# Antibody swaps against a Chitinophaga heavy-metal-associated domain

The target, from a heavy-metal-associated domain-containing protein of Chitinophaga: MKNQIFNVPTMKSAHCQATVTKAIEAVEGAGIQHIGPGTVTVTLASDDLQETVFTAIEKAGYRVHLNEQ

The starting binder, an antibody Fv: VH: QVQLQQSGAELARPGASVKLSCKASGYTFTDYFINWVKQRTGQGLEWIGEIYPEDGDAYYNEKFKGKATLTADKSSSTAYMQLSSLTSEDSAVYFCTREYFIQGEPEYGLDYWGQGTLVTVSA VL: QAVVTQESALTTSPGETVTLTCRSSTGAVDDAYLGNWVQEKPDHLFTGLIGGGFNRRPGVPARFSGSLIGDKAALTITGAQTEDEAIYFCALRHLGVLVFGGGTKLTVL

Backbone model:
């Protein structure tokens, strides 16, 4: 289990946060530890899920960045 | 109509810094990422990084961390890139470009480009 | 960091269909690598053509289309015209990092 911070600059409103939450929760093995304006911390069952979560957020229409590569 | 107007050519000595500007007009500046791209003769294009002007958060190609600093001024609709500790390797044309990536809309990519700013670093 | 590879040069004739390709060194181009296509004309006149691998920007001629062909991003010009002579760059974004290909010089004779 690993916590990964995703920066999501355009996710500011509660609606945006709900949309990103739904996208992340659709990924098996991913759970939300914390979400707020512009950031989300995701608990990953394995490191392999990092790319899957990243892609899921982008497909929901939100640019994503990782500060730690 | 969308326009990105870049500042004029720069001539600098090694070790100096330059700050390039990119003034946006014809759209809502804070809604779109601005990307910066380097073009050296014969070397193609290199992505430097991007900035989201609404909050000023910038994200960099690892190659350019410590070399480039991206900022934005919402009141003047202007993005900036500072290049520090200049060497001859920094001599290039630098472009700003808008990225069309809006939630709920088709992605149109790097749709509008500035005219480029030539930076020449000479000993 | 990934290396994005394009044909260095292609030659076509007016009215012909030509396809440019774009490959990543890190794997197959797919939904996670959505490509951008950009045209460069003299002097440093850059215009975006395709975003998200497929989306032609309004105002770009309909002869330009983006696709995935096998494990590569592709730009197809259906019925090439002499004004299409230019350098075409693809850019692939993966995990937030954008990497440009070396560019394809298209000659229309």
């Amino acid at each position: 289990m690993k916590n990964q911070i995703f920066n999501v600059p355009t996710m500011k409103s509660a609606h945006c946060q709900a949309t990103v939450t739904k996208a992340i929760e659709a990924v098996e093995g991913a759970g939300i530890q914390h979400i707020g304006p512009g950031t989300v911390t995701v608990t990953l069952a394995s490191d392999d899920l990092q790319e899957t979560v990243f892609t899921a957020i982008e497909k929901a229409g939100y640019r994503v960045h990782l500060n730690e590569q | 109509q969308v326009q990105l107007q870049q500042s004029g050519a720069e001539l600098a000595r090694p070790g100096a810094s330059v700050k390039l500007s990119c003034k946006a007009s014809g759209y809502t500046f804070t809604d779109y990422f601005i990307n910066w791209v380097k073009q050296r003769t014969g070397q193609g294009l290199e992505w430097i990084g991007e900035i989201y002007p609404e909050d000023g958060d910038a994200y960099y190609n690892e190659k350019f961390k410590g070399k480039a600093t991206l900022t934005a001024d919402k009141s003047s609709s202007t993005a900036y890139m500072q290049l520090s500790s200049l060497t001859s390797e920094d001599s290039a044309v630098y472009f700003c470009t808008r990225e069309y990536f809006i939630q709920g809309e088709p992605e149109y990519g790097l749709d509008y480009w500035g005219q480029g700013t030539l930076v020449t670093v000479s000993a | 960091q990934a290396v994005v590879t394009q044909e260095s040069a292609l030659t076509t004739s007016p009215g012909e269909t030509v396809t440019l390709t774009c490959r990543s060194s890190t794997g197959a181009v797919d939904d996670a690598y959505l490509g951008n296509w950009v045209q460069e004309k003299p002097d440093h006149l850059f215009t975006g053509l395709i975003g998200g691998g497929f989306n032609r920007r309004p105002g770009v001629p309909a002869r330009f289309s983006g696709s995935l062909i096998g494990d590569k991003a592709a730009l197809t010009i259906t019925g090439a015209q002499t004004e299409d002579e230019a350098i075409y760059f693809c850019a692939l974004r993966h995990l937030g990092v954008l990497v440009f290909g070396g560019g394809t010089k298209l000659t229309v004779l």

Residues are numbered sequentially along each chain, with no antibody numbering scheme. All structures and binding outcomes here were computed, and none was measured.

The site spanned two loop stretches of the target, around P9 and R63, and a helix carrying E51 and F54. In the starting model, heavy-chain E50 and E99 formed salt bridges with target R63, while heavy-chain F33 and F101 packed against it. Heavy-chain CDR-H2 covered target P9, T10 and H65, and light-chain L95 rested on the helix. Each round was built on, and compared with, the best design so far: the current lead.

## Round 1: heavy-chain Y52H and light-chain L95W

Together, heavy-chain Y52H and light-chain L95W were predicted to bind worse than the start. The tyrosine had packed on target P9 and T10, but the smaller histidine kept only T10. The tryptophan spread beyond target E51 and F54 to Q50 and L66, while heavy-chain Q103 lost its hydrogen bond to the target's A60 backbone. Either swap could have been responsible, and both were dropped.

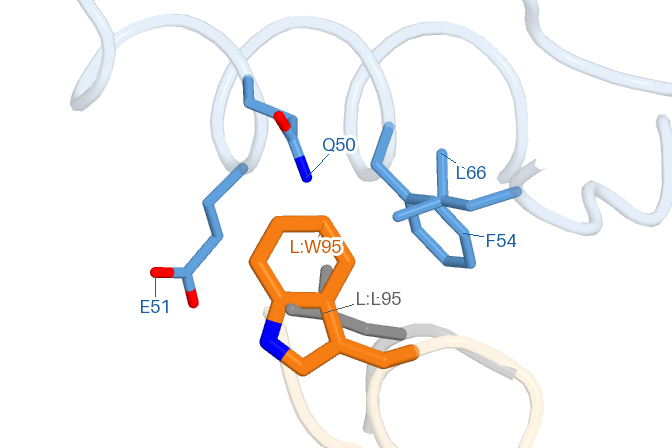
Light-chain L95W beside target Q50, E51, F54 and L66, with the old side chain gray, the new one orange and the target's residues blue. Each close-up shows one of several predicted models, with close polar atoms joined by dashes; the description keeps to bonds found in a majority of the models.

## Round 2: light-chain F54N

Light-chain F54N left predicted affinity about the same. Neither the aromatic ring nor the small amide made steady contact with the target from this CDR-L2 position, which probably explains the indifference. The start remained the current lead.

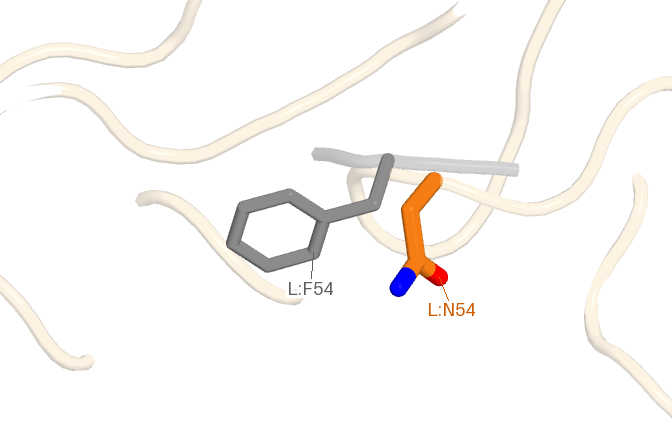
Light-chain F54N, with no target residue near enough to be drawn.

## Round 3: light-chain L95F

Light-chain L95F was predicted to be tolerated, with no clear gain. Phenylalanine packed on target E51 and F54 just as leucine had, and light-chain D31 stopped packing on target K59. The larger ring found no new partner, and leucine stayed.

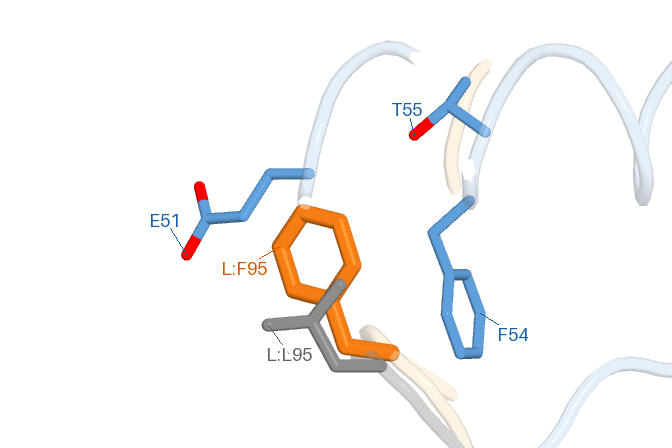
Light-chain L95F with target E51, F54 and T55.

## Round 4: light-chain R93L

With light-chain R93L, the design was predicted to bind about as well as before. This CDR-L3 arginine had packed against target R63, placing like charges close together, whereas leucine packed on target E58.

Heavy-chain E50 and E99 gained packing on target R63, and heavy-chain G104 made a backbone hydrogen bond with target A60. However, CDR-H2 lost its salt bridge to target K12 and some packing on P9 and H65. Gains and losses may have cancelled, and the swap was not kept.

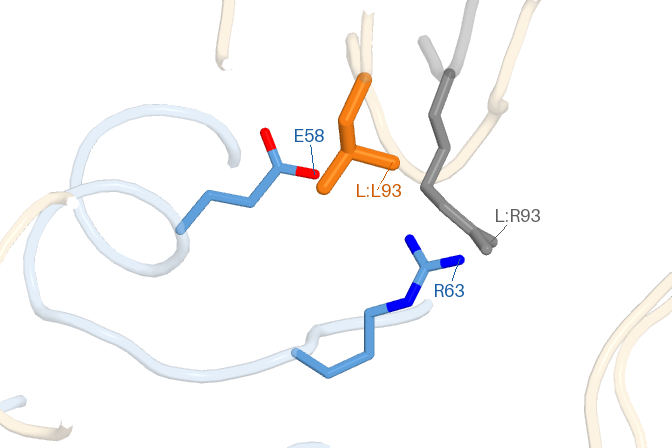
Light-chain R93L with target E58 and R63.

## Round 5: heavy-chain E54Y and F101R

Predicted affinity decreased with heavy-chain E54Y and F101R. At position 54, tyrosine packed on target K12, which the glutamate had only grazed. At 101 in CDR-H3, phenylalanine had lain across target G61, Y62 and R63. Arginine instead packed on target E58 and hydrogen-bonded to the backbone of E58 and Y62, bringing another positive charge near R63.

Trading a well-seated ring for charge repulsion is a plausible cause, though neither swap was tested alone. Both were discarded.

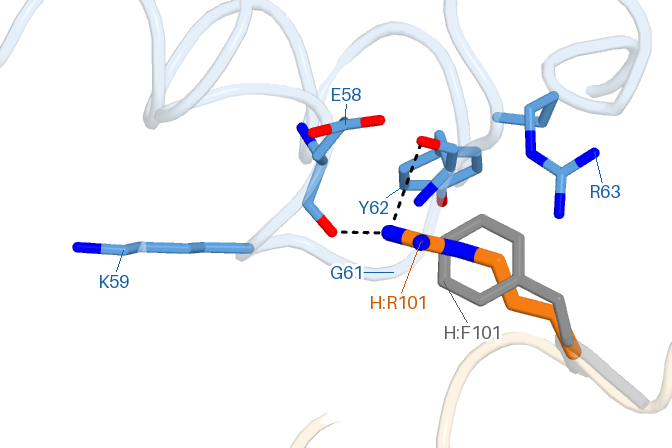
Heavy-chain F101R among target E58, K59, G61, Y62 and R63.

## Round 6: light-chain R93H

Light-chain R93H was predicted to be severely damaging. The arginine had rested against target R63, but with histidine the complex could not be modelled confidently, leaving no contacts to interpret. Since leucine had been tolerated, losing arginine's charge was unlikely to be the whole explanation. Arginine stayed.

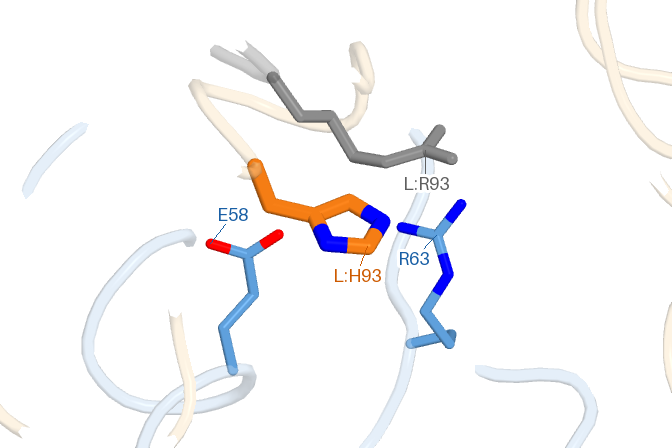
Light-chain R93H with target E58 and R63.

## Round 7: heavy-chain Y59F

Heavy-chain Y59F outperformed the start in silico and became the current lead. Tyrosine had packed on target N7, P9 and H65, while phenylalanine, lacking the hydroxyl, kept only H65.

Other residues moved in: heavy-chain D57 packed on target P9 and hydrogen-bonded to H65, and heavy-chain F33 reached target T10. Light-chain D31 lost its packing on target K59. Removing the hydroxyl may have let the heavy chain settle more favorably, so the benefit seemed to lie beyond the swapped residue's own contacts.

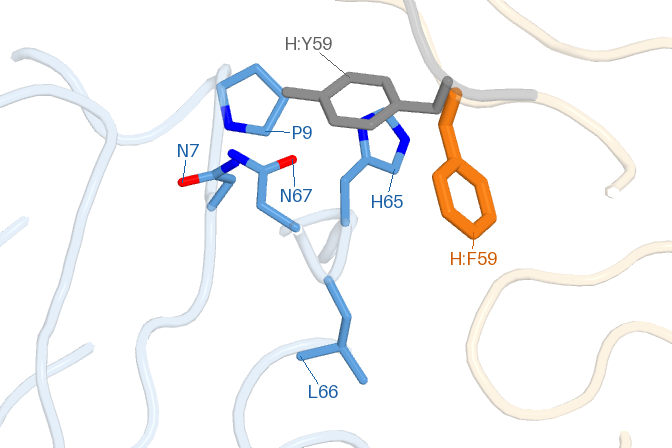
Heavy-chain Y59F with target N7, P9, H65, L66 and N67.

## Round 8: heavy-chain Y52L and light-chain G96Y

The pairing of heavy-chain Y52L and light-chain G96Y was predicted to bind far worse. The tyrosine had covered target P9 and T10, and the glycine had just brushed target F54. No reliable binding arrangement emerged afterward. Losing the ring on one side or crowding the helix on the other could each explain this, and neither swap was kept.

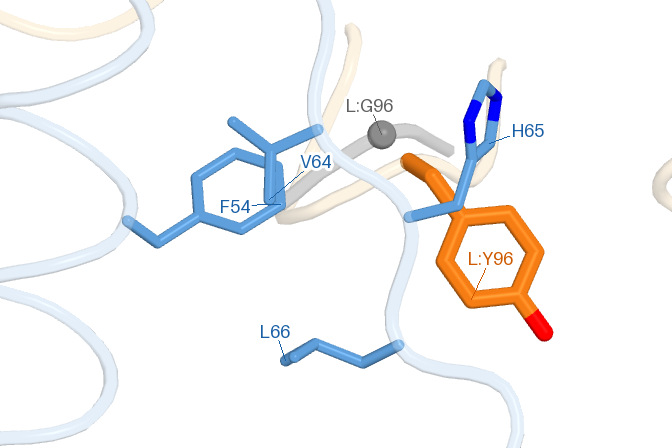
Light-chain G96Y with target F54, V64, H65 and L66.

## Round 9: light-chain Y33R

Light-chain Y33R made little difference to predicted binding. Neither side chain held a steady contact with the target from this spot in CDR-L1. Nearby, light-chain D31 lost its salt bridge to target K59, suggesting that this pairing contributed little. The current lead was unchanged.

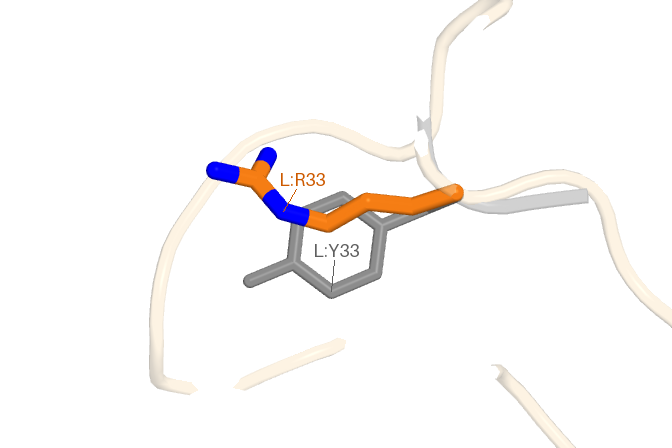
Light-chain Y33R, with no target residue within drawing range.

## Round 10: light-chain L95F

Tried again, now alongside heavy-chain F59, light-chain L95F underperformed in silico. The ring still shared leucine's partners, target E51 and F54, but this time heavy-chain E50 lost its salt bridge with target R63. That loss may have contributed, though the contacts did not settle the cause. A swap tolerated in one background had become costly in another, and it was dropped.

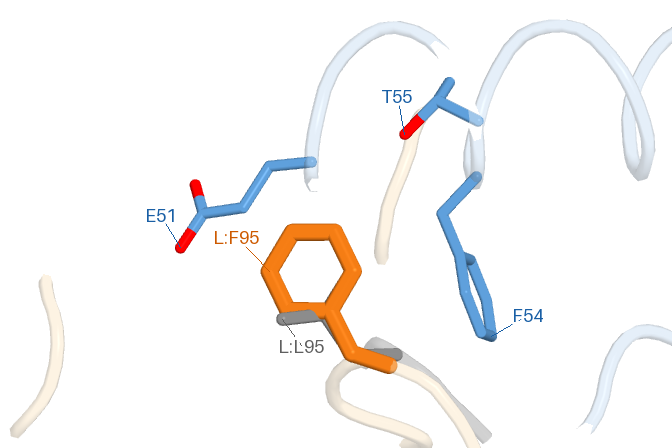
Light-chain L95F beside target E51, F54 and T55.

## Round 11: heavy-chain D57S

Predicted affinity increased with heavy-chain D57S, which joined Y59F in the current lead. Serine kept the aspartate's packing on target P9 but gave up its hydrogen bond to H65. Heavy-chain F59 now packed on target N7 and P9 as well, so a smaller, uncharged neighbor may have given the ring room.

Heavy-chain F33 let go of target T10, and the salt bridge between heavy-chain E50 and target R63 was lost here too. Losing that bridge was therefore not enough by itself to make a design worse.

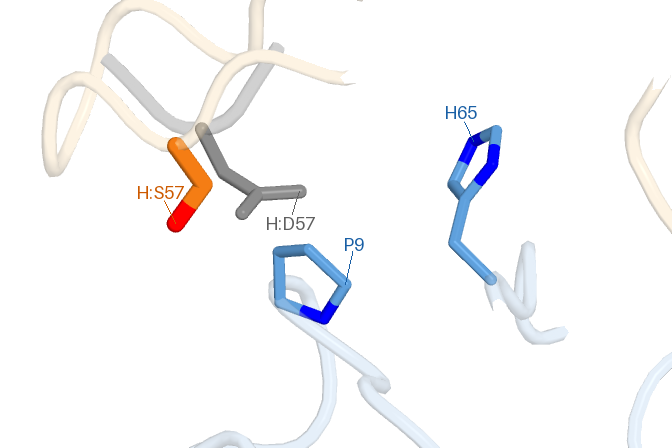
Heavy-chain D57S with target P9 and H65.

## Round 12: heavy-chain I102V

Heavy-chain I102V was predicted to be neutral. Isoleucine and valine both only skimmed target G61, so trimming a methyl group probably removed nothing the interface used. Isoleucine was retained.

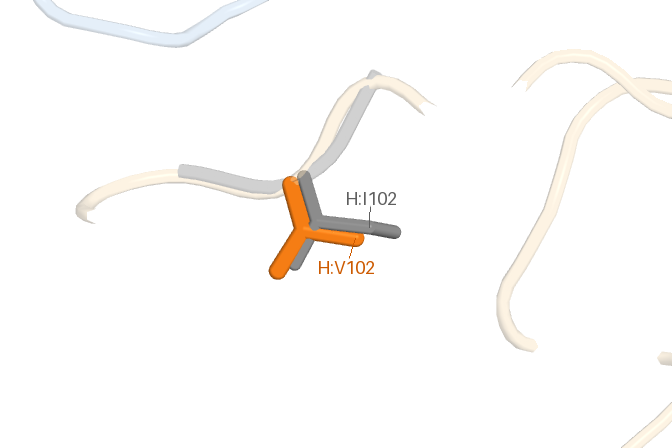
Heavy-chain I102V, with no target residue close enough to show.

## Round 13: light-chain L95G

Light-chain L95G was predicted to destabilize the complex. Leucine's packing on target E51 and F54 shrank to a faint touch on F54. Light-chain A32 gained packing on target T55, and light-chain Y33 hydrogen-bonded to target E51, but these apparently could not replace a nonpolar side chain against the helix. The swap was rejected.

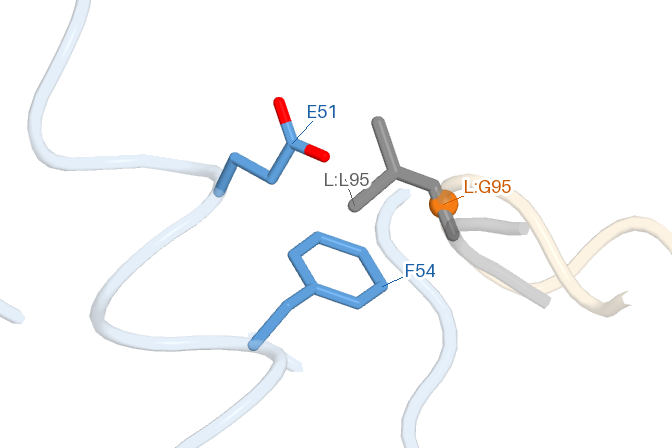
Light-chain L95G with target E51 and F54.

## Round 14: heavy-chain Q103G and light-chain Y33R

Combining heavy-chain Q103G with light-chain Y33R lowered predicted affinity. Glutamine had packed on target G61 and Y62 and hydrogen-bonded to the A60 backbone, whereas glycine hardly reached G61. Light-chain R33 again had no steady target contact.

Because Y33R alone had been neutral on an earlier lead, the missing CDR-H3 side chain was the likelier cause. Neither swap went forward.

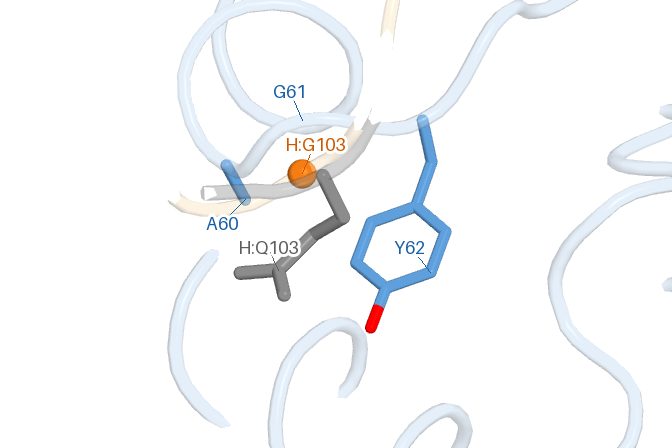
Heavy-chain Q103G with target A60, G61 and Y62.

## Round 15: heavy-chain Q103V and light-chain L95M

Heavy-chain Q103V with light-chain L95M was predicted to bind better, and both entered the current lead. Valine gave up glutamine's contacts with target A60 and G61, kept Y62 and added T10, touching both loop stretches. The flexible methionine packed on target E51 and F54, as leucine had.

Heavy-chain F33 regained target T10, and heavy-chain E50 packed on target R63 and restored their salt bridge. Packing was lost between heavy-chain E50 and target H65, and between heavy-chain S57 and target P9. The credit could not be divided between the swaps, but the hydrogen bond to target A60 appeared dispensable.

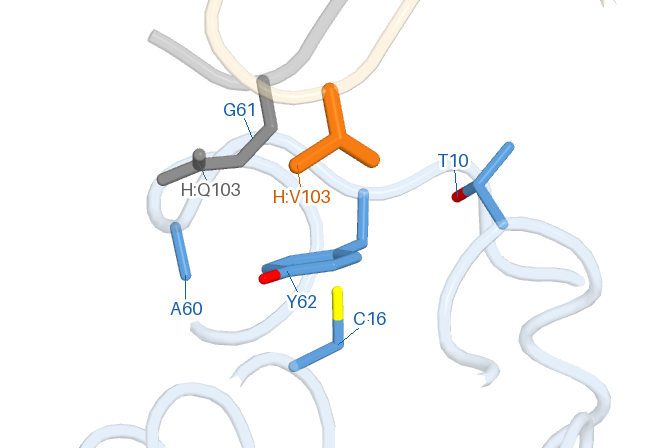
Heavy-chain Q103V among target T10, C16, A60, G61 and Y62.

## Round 16: light-chain D31I

Predicted binding held roughly level with light-chain D31I. The aspartate had paired with target K59 at the start but no longer made a steady contact, and isoleucine made none either. The swap was not adopted.

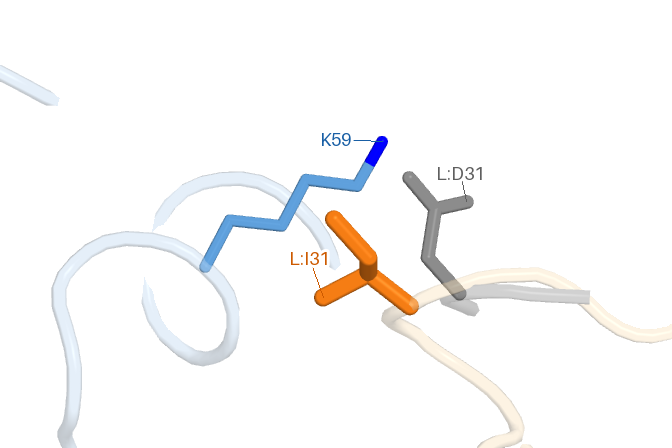
Light-chain D31I with target K59.

## The final design

The best design came from round 15 and carried heavy-chain D57S, Y59F and Q103V plus light-chain L95M. It was predicted to bind far better than the start, with a confidently modelled interface.

Its sequence: VH: QVQLQQSGAELARPGASVKLSCKASGYTFTDYFINWVKQRTGQGLEWIGEIYPEDGSAFYNEKFKGKATLTADKSSSTAYMQLSSLTSEDSAVYFCTREYFIVGEPEYGLDYWGQGTLVTVSA VL: QAVVTQESALTTSPGETVTLTCRSSTGAVDDAYLGNWVQEKPDHLFTGLIGGGFNRRPGVPARFSGSLIGDKAALTITGAQTEDEAIYFCALRHMGVLVFGGGTKLTVL

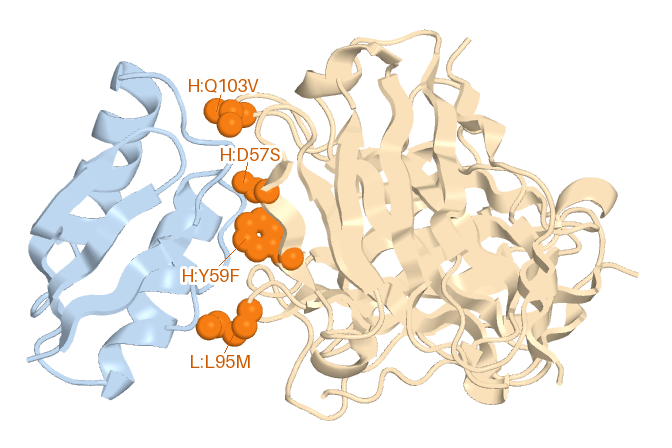
The whole final complex, with the target pale blue, the binder pale orange and the side chains that differ from the start as orange spheres.

## What this target wants

The predictions favored acidic and aromatic company for target R63: heavy-chain E50 and E99 for salt bridges, and F33 and F101 for packing. Heavy-chain E54 and D55 similarly paired with target K12 in the final model.

Over target N7, P9, T10 and H65, they favored phenylalanine at heavy-chain 59 with a small serine at 57. Heavy-chain Y52 looked worth preserving, although it was only ever replaced in paired swaps. The best design also placed a compact nonpolar residue at heavy-chain 103, against target T10 and Y62, and a flexible one at light-chain 95, against target E51 and F54. Swaps at light-chain 31, 33 and 54 and heavy-chain 102 offered little.

The predictions argued against histidine at light-chain 93 and glycine at light-chain 95, where aromatic rings also brought no gain. With less certainty, because these came in pairs, they disfavored glycine at heavy-chain 103, tyrosine at light-chain 96 and arginine at heavy-chain 101, next to the target's own R63.